Side-chain replacements in an antibody Fv against a Burkholderiaceae HNH endonuclease

A lone tryptophan marks this mostly helical site, among leucines, arginines and a glutamate. The target is an HNH endonuclease from Burkholderiaceae, possibly just one domain of it. All structures here are models, so read every effect on binding as a prediction, not a measurement.

Target: MHETPNPLHARIARQIAEREAALSPLRACALATESTSARSRILLTVALLDQELAGWKIVAARIEQAAMLEPRTHRAIRMPVLR

Starting Fv: VH: QVQLVQSGSELKKPGASVRISCKASGYTSTRTLMNWVRQAPGQGLEWMGWINVQFGTPTYAQAFTGRFVFSLDTSVNTAYLQINSLEAGDTAVYYCARLVRKSGGKLDYWGQGTLVTVSS VL: QSALTQPPSASGSPGQSVTISCTGTSSDVGGLDLVSWYQQHPGSAPKLIIYEVSKRPSGVPDRFSGSKSGNTASLTVSGLQAEDEADYYCSSMDLKTGGVFGGGTKLTVL

Computed backbone of the complex, before any changes:
């Protein structure tokens, strides 16, 4: 039995994966950067991505929680506006 | 041009609740943190926390983890600060201030402030 | 309750230069170039005048300048004018735990 991807779940998973993939090299870059000014700009980007990642994980958890609480078909889940 | 317009002043008794609004107009980015800042009369600025506009998730400074609630209504571009179980020490001006992550950690737009007076 | 230390007051005569200090730690002011300065006149909201230690937003005169050495950031107001009389706050943004303000400095123009 194959998994049938839910387009909403797939979109959320992509948002998480993209941010996880970006964070590791940015953290390594920050550790290697001597200029306080340049390091601060990298760390701002890291913090933004960390916050977005945490937010998408909350959305994913809410979707799973809603599915557990609705014994019938779950119809709508709010997506945060991505800007 | 971005503006942050806050609701009007409030006079409350101890034990009551108040909700302050902060409406953003003009261009609004969801990659922002809406900050709340308190200033008691004659005192300095005190950071209370922020709410992530994209996800509606609040972060509170330690002193503000109890009676203070941040929320959003994105359909009207409005952030809210609710203060429950008001105490006389909550008398202050409350500001909202925008942080755009790409802008170097600065609070570039401020609301005009909302005076909350708690008096018996 | 401020984590950043500022002198409570400063003063100067018109035309002079005044420097206001903001001392933190290696984990905020010293370790990051995310120091901002805000000017507040009585009855008004704070206004951003310096960000990222030394940058000025559009419309802020170049007589306002910022710098940092070690764990101490400095705001310098040169060519002091009567309208510079205000309260000045430094801030540092810790992107994991949030912001912090200095206690504020009342600048008096003599």
């Amino acid at each position: 039995m194959h998994e049938t991807p839910n387009p909403l779940h797939a979109r959320i998973a992509r948002q998480i994966a993209e941010r996880e993939a970006a964070l590791s090299p940015l953290r390594a870059c920050a550790l290697a950067t001597e200029s306080t000014s340049a390091r601060s700009r990298i760390l701002l980007t890291v913090a933004l991505l960390d916050q977005e990642l945490a937010g998408w994980k909350i959305v994913a958890a809410r979707i799973e929680q809603a599915a557990m609480l609705e014994p019938r078909t779950h119809r709508a889940i709010r997506m945060p506006v991505l800007r | 041009q971005v503006q942050l317009v806050q609701s009007g002043s409030e006079l409350k008794k101890p034990g009551a609740s108040v909700r302050i609004s902060c409406k953003a107009s003009g261009y609004t980015s969801t990659r922002t943190l809406m900050n709340w800042v308190r200033q008691a009369p004659g005192q300095g600025l005190e950071w209370m926390g922020w709410i992530n506009v994209q996800f509606g998730t609040p972060t509170y400074a330690q002193a503000f983890t109890g009676r203070f609630v941040f929320s959003l209504d994105t359909s009207v571009n409005t952030a809210y600060l609710q203060i429950n179980s008001l105490e006389a020490g909550d008398t202050a001006v409350y500001y909202c201030a925008r942080l755009v992550r790409k802008s170097g950690g600065k609070l570039d737009y401020w609301g005009q402030g909302t005076l909350v007076t708690v008096s018996s | 309750q401020s984590a950043l230390t500022q002198p409570p007051s400063a003063s100067g005569s018109p035309g002079q230069s005044v420097t206001i200090s903001c001392t933190g730690t290696s984990s905020d002011v010293g370790g990051l170039d995310l120091v901002s300065w805000y000017q507040q006149h009585p009855g008004s909201a704070p206004k951003l005048i310096i960000y990222e230690v030394s940058k000025r937003p559009s419309g802020v005169p170049d007589r306002f300048s910022g710098s940092k050495s070690g764990n101490t950031a400095s705001l310098t107001v040169s060519g002091l004018q009567a309208e510079d009389e205000a309260d000045y706050y430094c801030s540092s943004m810790d992107l994991k735990t949030g912001g912090v303000f200095g206690g504020g400095t009342k600048l008096t123009v003599l």

Numbering is sequential along each chain, not an antibody scheme. Each step makes one replacement in the parent, meaning the best design so far.

Step 1. The binder bearing heavy-chain Leu33→Asn is predicted to stick better than the parent. In CDR-H1, leucine only grazes target Gln51, whereas asparagine hydrogen-bonds to it, plausibly a better match for that amide. Heavy-chain Arg31 also gains contact with target Leu48. Asn33 is carried forward.

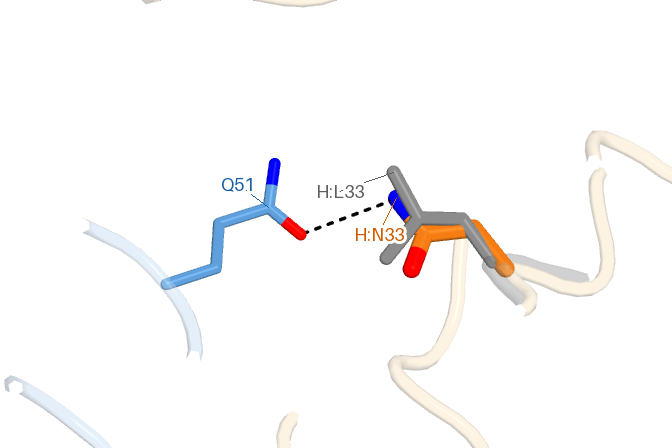
Heavy-chain Leu33→Asn beside target Gln51, with the old side chain gray, the new one orange and target residues blue. Only one of the repeated predictions is pictured each time, with dashes for its possible hydrogen bonds; the text goes by what most predictions agree on, which may be fewer bonds.

Step 2. Heavy-chain Phe55→Lys gives a far weaker predicted hit. The CDR-H2 phenylalanine lies against target Glu52, Gly55, Trp56, Val59 and Pro80. With lysine, the complex cannot be modelled reliably. A flexible, charged side chain probably cannot replace a ring on this largely nonpolar patch, so Phe55 stays.

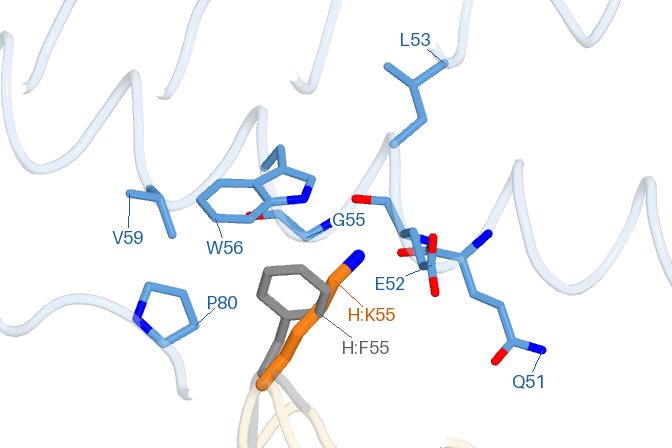
Heavy-chain Phe55→Lys, laid onto the parent's pose, near target Glu52, Gly55, Trp56, Val59 and Pro80.

Step 3. Heavy-chain Arg101→Leu outperforms the parent in the model. The CDR-H3 arginine touches target Leu48, hydrogen-bonds to Gln51 and forms a salt bridge with Glu52. Leucine gives up both polar links and nestles against Ala47 and Leu48, suggesting that nonpolar fit matters more here. Heavy-chain Lys102 also reaches target Leu48, while heavy-chain Thr30 loses target Val81. Leu101 is kept.

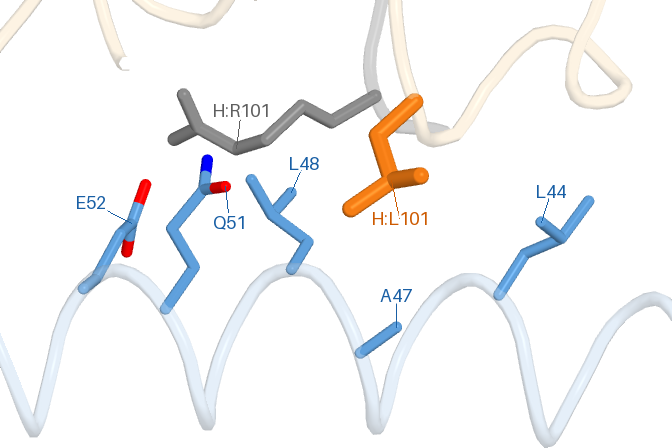
Heavy-chain Arg101→Leu with target Ala47, Leu48, Gln51 and Glu52.

Step 4. For light-chain Leu95→Phe, the prediction is no real change in affinity. This CDR-L3 position trades target Leu43 for Leu44 and Ala47. Heavy-chain Leu101 shifts from target Ala47 to Gln51, and heavy-chain Asn52 and Lys102 gain contacts with target Gln51 and Thr45, respectively. The rearrangement seems to balance out, and the parent keeps leucine.

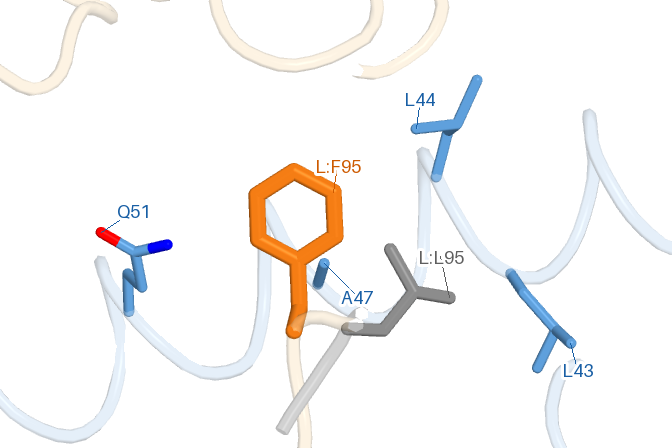
Light-chain Leu95→Phe with target Leu43, Leu44, Ala47 and Gln51.

Step 5. Taken on its own, heavy-chain Phe55→Gln appears to strongly disfavor predicted binding. As with lysine, no trustworthy pose emerges to replace the ring's contacts with target Glu52, Gly55, Trp56 and Val59. Glutamine is neutral, so lost nonpolar surface explains both results better than charge does. Phe55 remains.

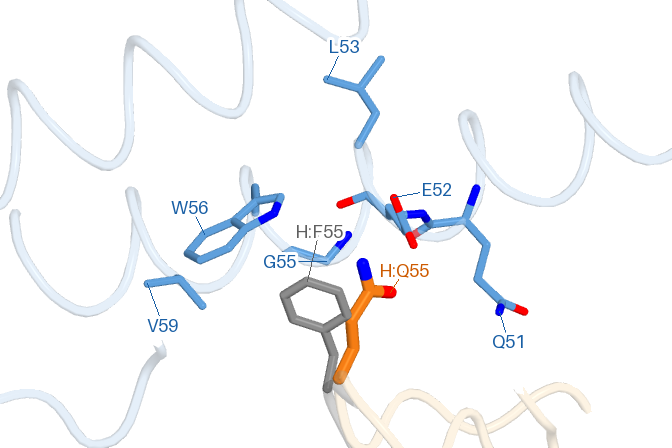
Heavy-chain Phe55→Gln, laid onto the parent's pose, near target Glu52, Gly55, Trp56 and Val59.

Step 6. Heavy-chain Gly104→Glu is likely a setback. The CDR-H3 glycine just brushes target Leu44, while glutamate makes a salt bridge with Arg41, and heavy-chain Asn52 gains a hydrogen bond to target Gln51. However, heavy-chain Leu101 loses target Ala47 and heavy-chain Lys102 loses target Leu48. That packing may be worth more than the new bonds. Glycine is retained.

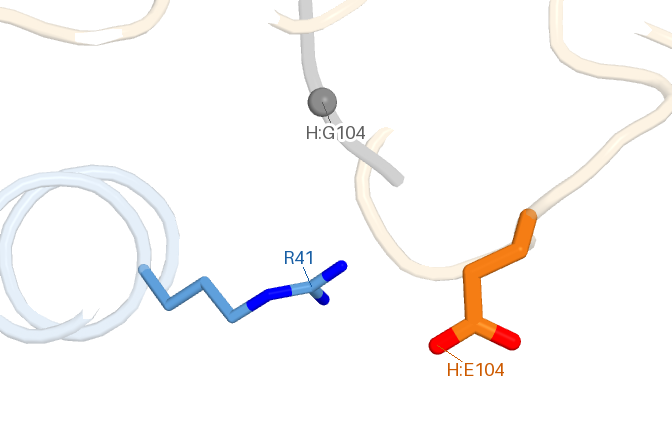
Heavy-chain Gly104→Glu with target Arg41, the old binder laid onto the new pose.

Step 7. With light-chain Leu32→Phe, the binder is expected to stick less well than the parent. The CDR-L1 leucine makes only glancing contact with target Thr36, Ser40 and Leu43, and phenylalanine settles against Leu43. That looks useful, so the contacts do not explain the decline. Leu32 stays.

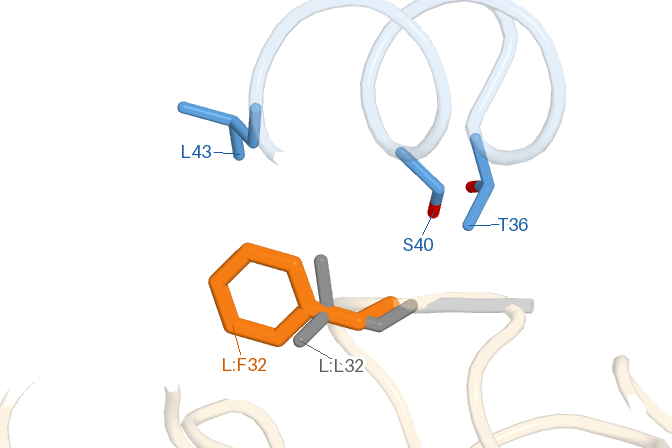
Light-chain Leu32→Phe with target Thr36, Ser40 and Leu43.

Step 8. Heavy-chain Asn52→Phe gives a stronger predicted hit. In CDR-H2, asparagine rests against target Gln51 alone, but the ring spans Leu48, Gln51 and Glu52. It probably helps by covering both the leucine and the nonpolar stems of the two polar residues. Phe52 joins the parent.

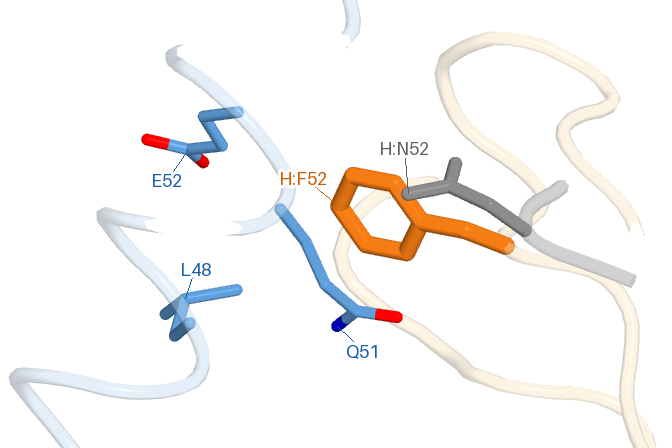
Heavy-chain Asn52→Phe with target Leu48, Gln51 and Glu52.

Step 9. Light-chain Glu52→Arg performs like the parent in the model. A salt bridge from CDR-L2 to target Arg41 becomes a like-charge encounter, while light-chain Lys55 no longer sits close to that arginine. These effects may partly offset each other, or charge may simply matter little here. The glutamate is retained.

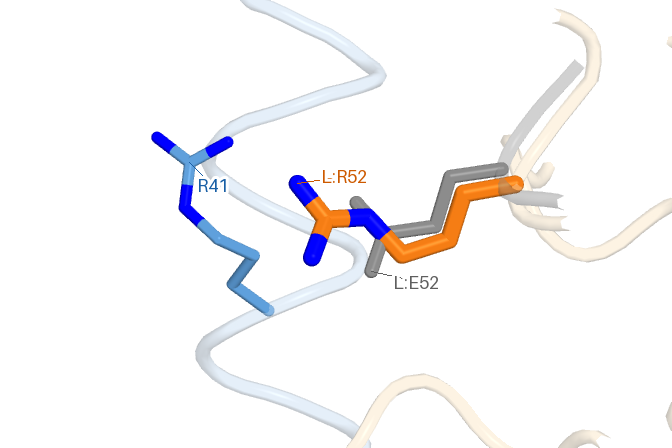
Light-chain Glu52→Arg with target Arg41.

Step 10. For heavy-chain Phe55→Tyr, the prediction is a large loss of affinity. Tyrosine keeps target Glu52, Gly55, Trp56 and Pro80 and hydrogen-bonds to Trp56, but loses Val59. Light-chain Asp33 also gains a hydrogen bond to target Thr36. Together with lysine and glutamine, this suggests that the patch wants a wholly nonpolar side chain, with even a hydroxyl unwelcome. Phe55 stays.

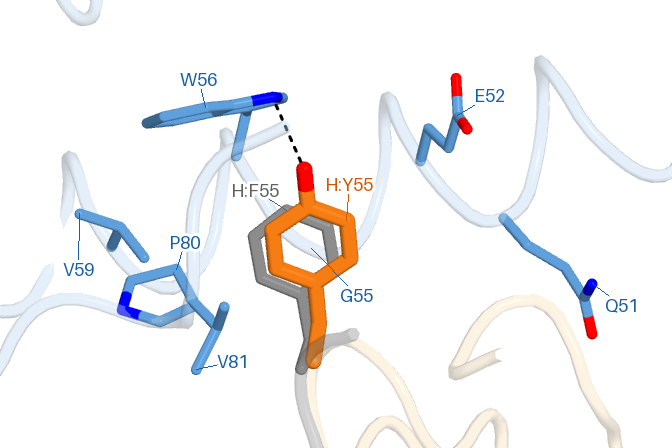
Heavy-chain Phe55→Tyr with target Glu52, Gly55, Trp56, Val59 and Pro80.

Step 11. By itself, light-chain Leu32→Gly appears to strongly disfavor predicted binding. Of leucine's faint contacts with target Thr36, Ser40 and Leu43, only Ser40 remains. Light-chain Gly31 loses its backbone hydrogen bond to target Arg39, although light-chain Asp33 and Leu95 gain contacts with target Thr36 and Ala47, respectively. Since phenylalanine also fares worse, leucine may be the size that holds this loop in shape. It is kept.

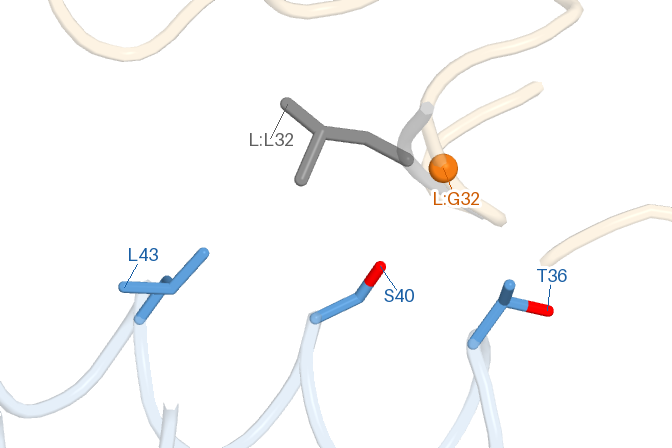
Light-chain Leu32→Gly with target Thr36, Ser40 and Leu43.

Step 12. Light-chain Asp33→Lys is likely a major setback. The CDR-L1 aspartate sits against target Thr36 and Ser37, hydrogen-bonds to the Ser37 backbone, and bonds to Ser40 through its own backbone. Lysine holds no stable contact, perhaps being too long and unable to accept a hydrogen bond. Light-chain Leu32 and Leu95 gain packing, but light-chain Gly31 and heavy-chain Phe52 and Leu101 lose target Arg39, Leu48 and Ala47, respectively. Asp33 remains.

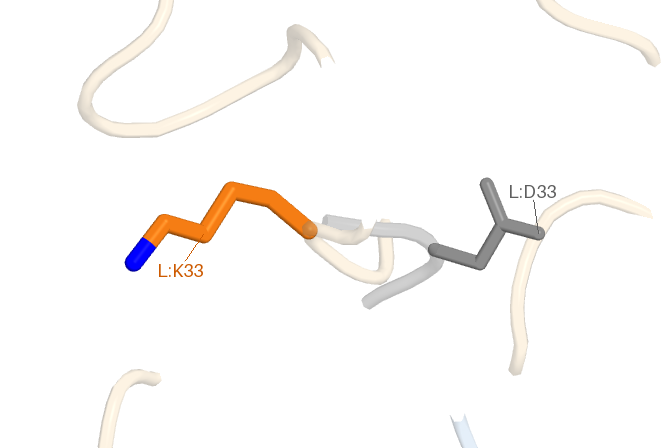
Light-chain Asp33→Lys, the old binder laid onto the new pose, with no target residue close enough to draw.

Step 13. The binder bearing heavy-chain Gln54→Glu is predicted to stick about as well as the parent. The CDR-H2 glutamine skims target Glu52, Pro80 and Val81. Glutamate presses against Glu52 but shares its charge, so closer contact and repulsion may cancel. The parent keeps glutamine.

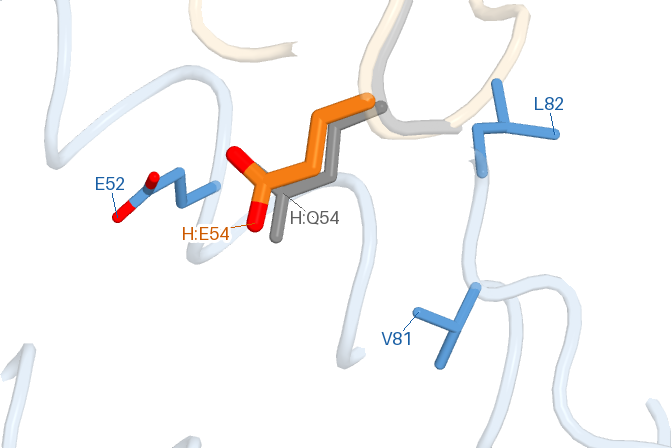
Heavy-chain Gln54→Glu with target Glu52, Val81 and Leu82.

Step 14. Heavy-chain Lys102→Arg gives a comparable predicted hit. Both long side chains reach from CDR-H3 to target Leu48, and arginine adds packing and a hydrogen bond at Thr45. The extra contact seems to add little, and lysine stays.

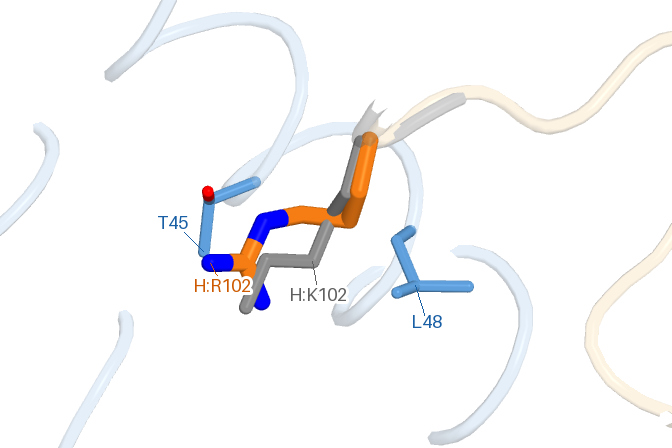
Heavy-chain Lys102→Arg with target Thr45 and Leu48.

Step 15. Heavy-chain Arg31→Trp underperforms the parent by a wide margin in the model. Although close to the like charge of target Arg19, this CDR-H1 arginine lies along Leu48 and forms a salt bridge with Glu52. Tryptophan finds no lasting contact, and a new one between heavy-chain Leu101 and target Leu44 does not compensate. Arginine's reach and charge both plausibly matter, and it is retained.

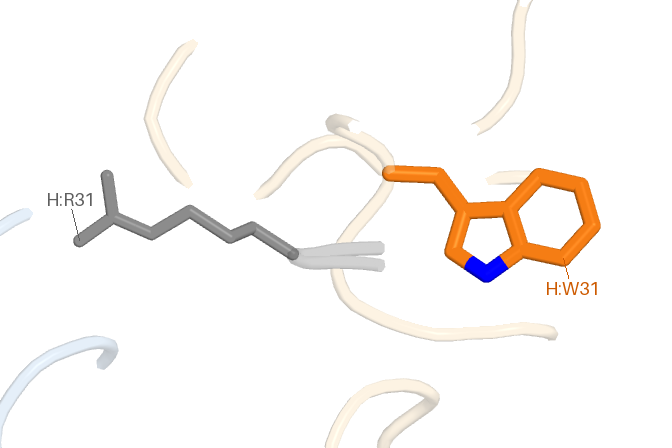
Heavy-chain Arg31→Trp, the old binder laid onto the new pose, with no target residue close enough to draw.

Step 16. For light-chain Asp33→Asn, the prediction is essentially unchanged affinity. Like aspartate, asparagine touches target Thr36, hydrogen-bonds to Ser37 and keeps the backbone bond to Ser40. Set against lysine, this suggests that compact size and hydrogen bonding matter more than negative charge. The parent stands.

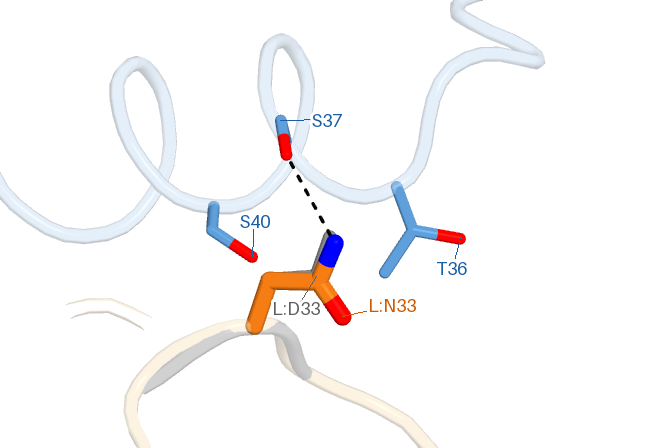
Light-chain Asp33→Asn with target Thr36, Ser37 and Ser40.

The best design overall carries heavy-chain Leu33→Asn/Asn52→Phe/Arg101→Leu and an unchanged light chain. It is predicted to bind far better than the starting Fv, with a confidently modelled interface.

Final Fv: VH: QVQLVQSGSELKKPGASVRISCKASGYTSTRTNMNWVRQAPGQGLEWMGWIFVQFGTPTYAQAFTGRFVFSLDTSVNTAYLQINSLEAGDTAVYYCARLVLKSGGKLDYWGQGTLVTVSS VL: QSALTQPPSASGSPGQSVTISCTGTSSDVGGLDLVSWYQQHPGSAPKLIIYEVSKRPSGVPDRFSGSKSGNTASLTVSGLQAEDEADYYCSSMDLKTGGVFGGGTKLTVL

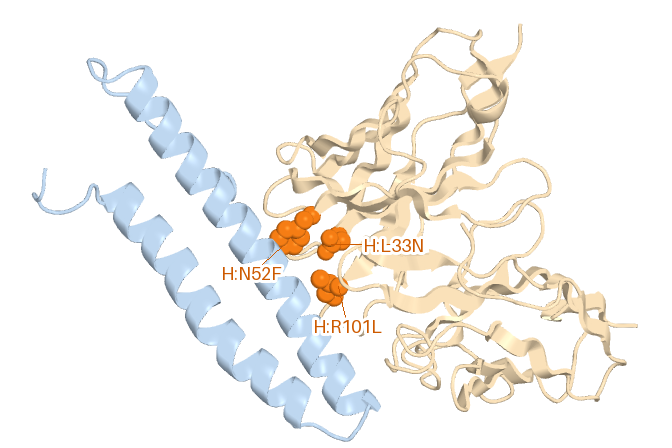
The whole final complex, with the target pale blue, the binder pale orange and side chains that differ from the start as orange spheres.

So what does this target want? The predictions favor nonpolar cover along the helical face from target Ala47 to Val59: heavy-chain Leu101 on Ala47 and Leu48, heavy-chain Phe52 across Leu48, Gln51 and Glu52, and heavy-chain Phe55 against Trp56 and Val59. Alongside these, they favor a hydrogen-bonding heavy-chain Asn33 for target Gln51 and a long, positive heavy-chain Arg31 for target Glu52. Near target Thr36 to Ser40, they favor a mid-sized light-chain Leu32 and a short, polar aspartate or asparagine at light-chain 33.

The predictions argue against polar groups at heavy-chain 55, tryptophan at heavy-chain 31, glutamate at heavy-chain 104, glycine or phenylalanine at light-chain 32, and lysine at light-chain 33. Above all, avoid giving up packing on target Ala47 and Leu48 for a salt bridge to Arg41, where charge pairing shows little predicted benefit.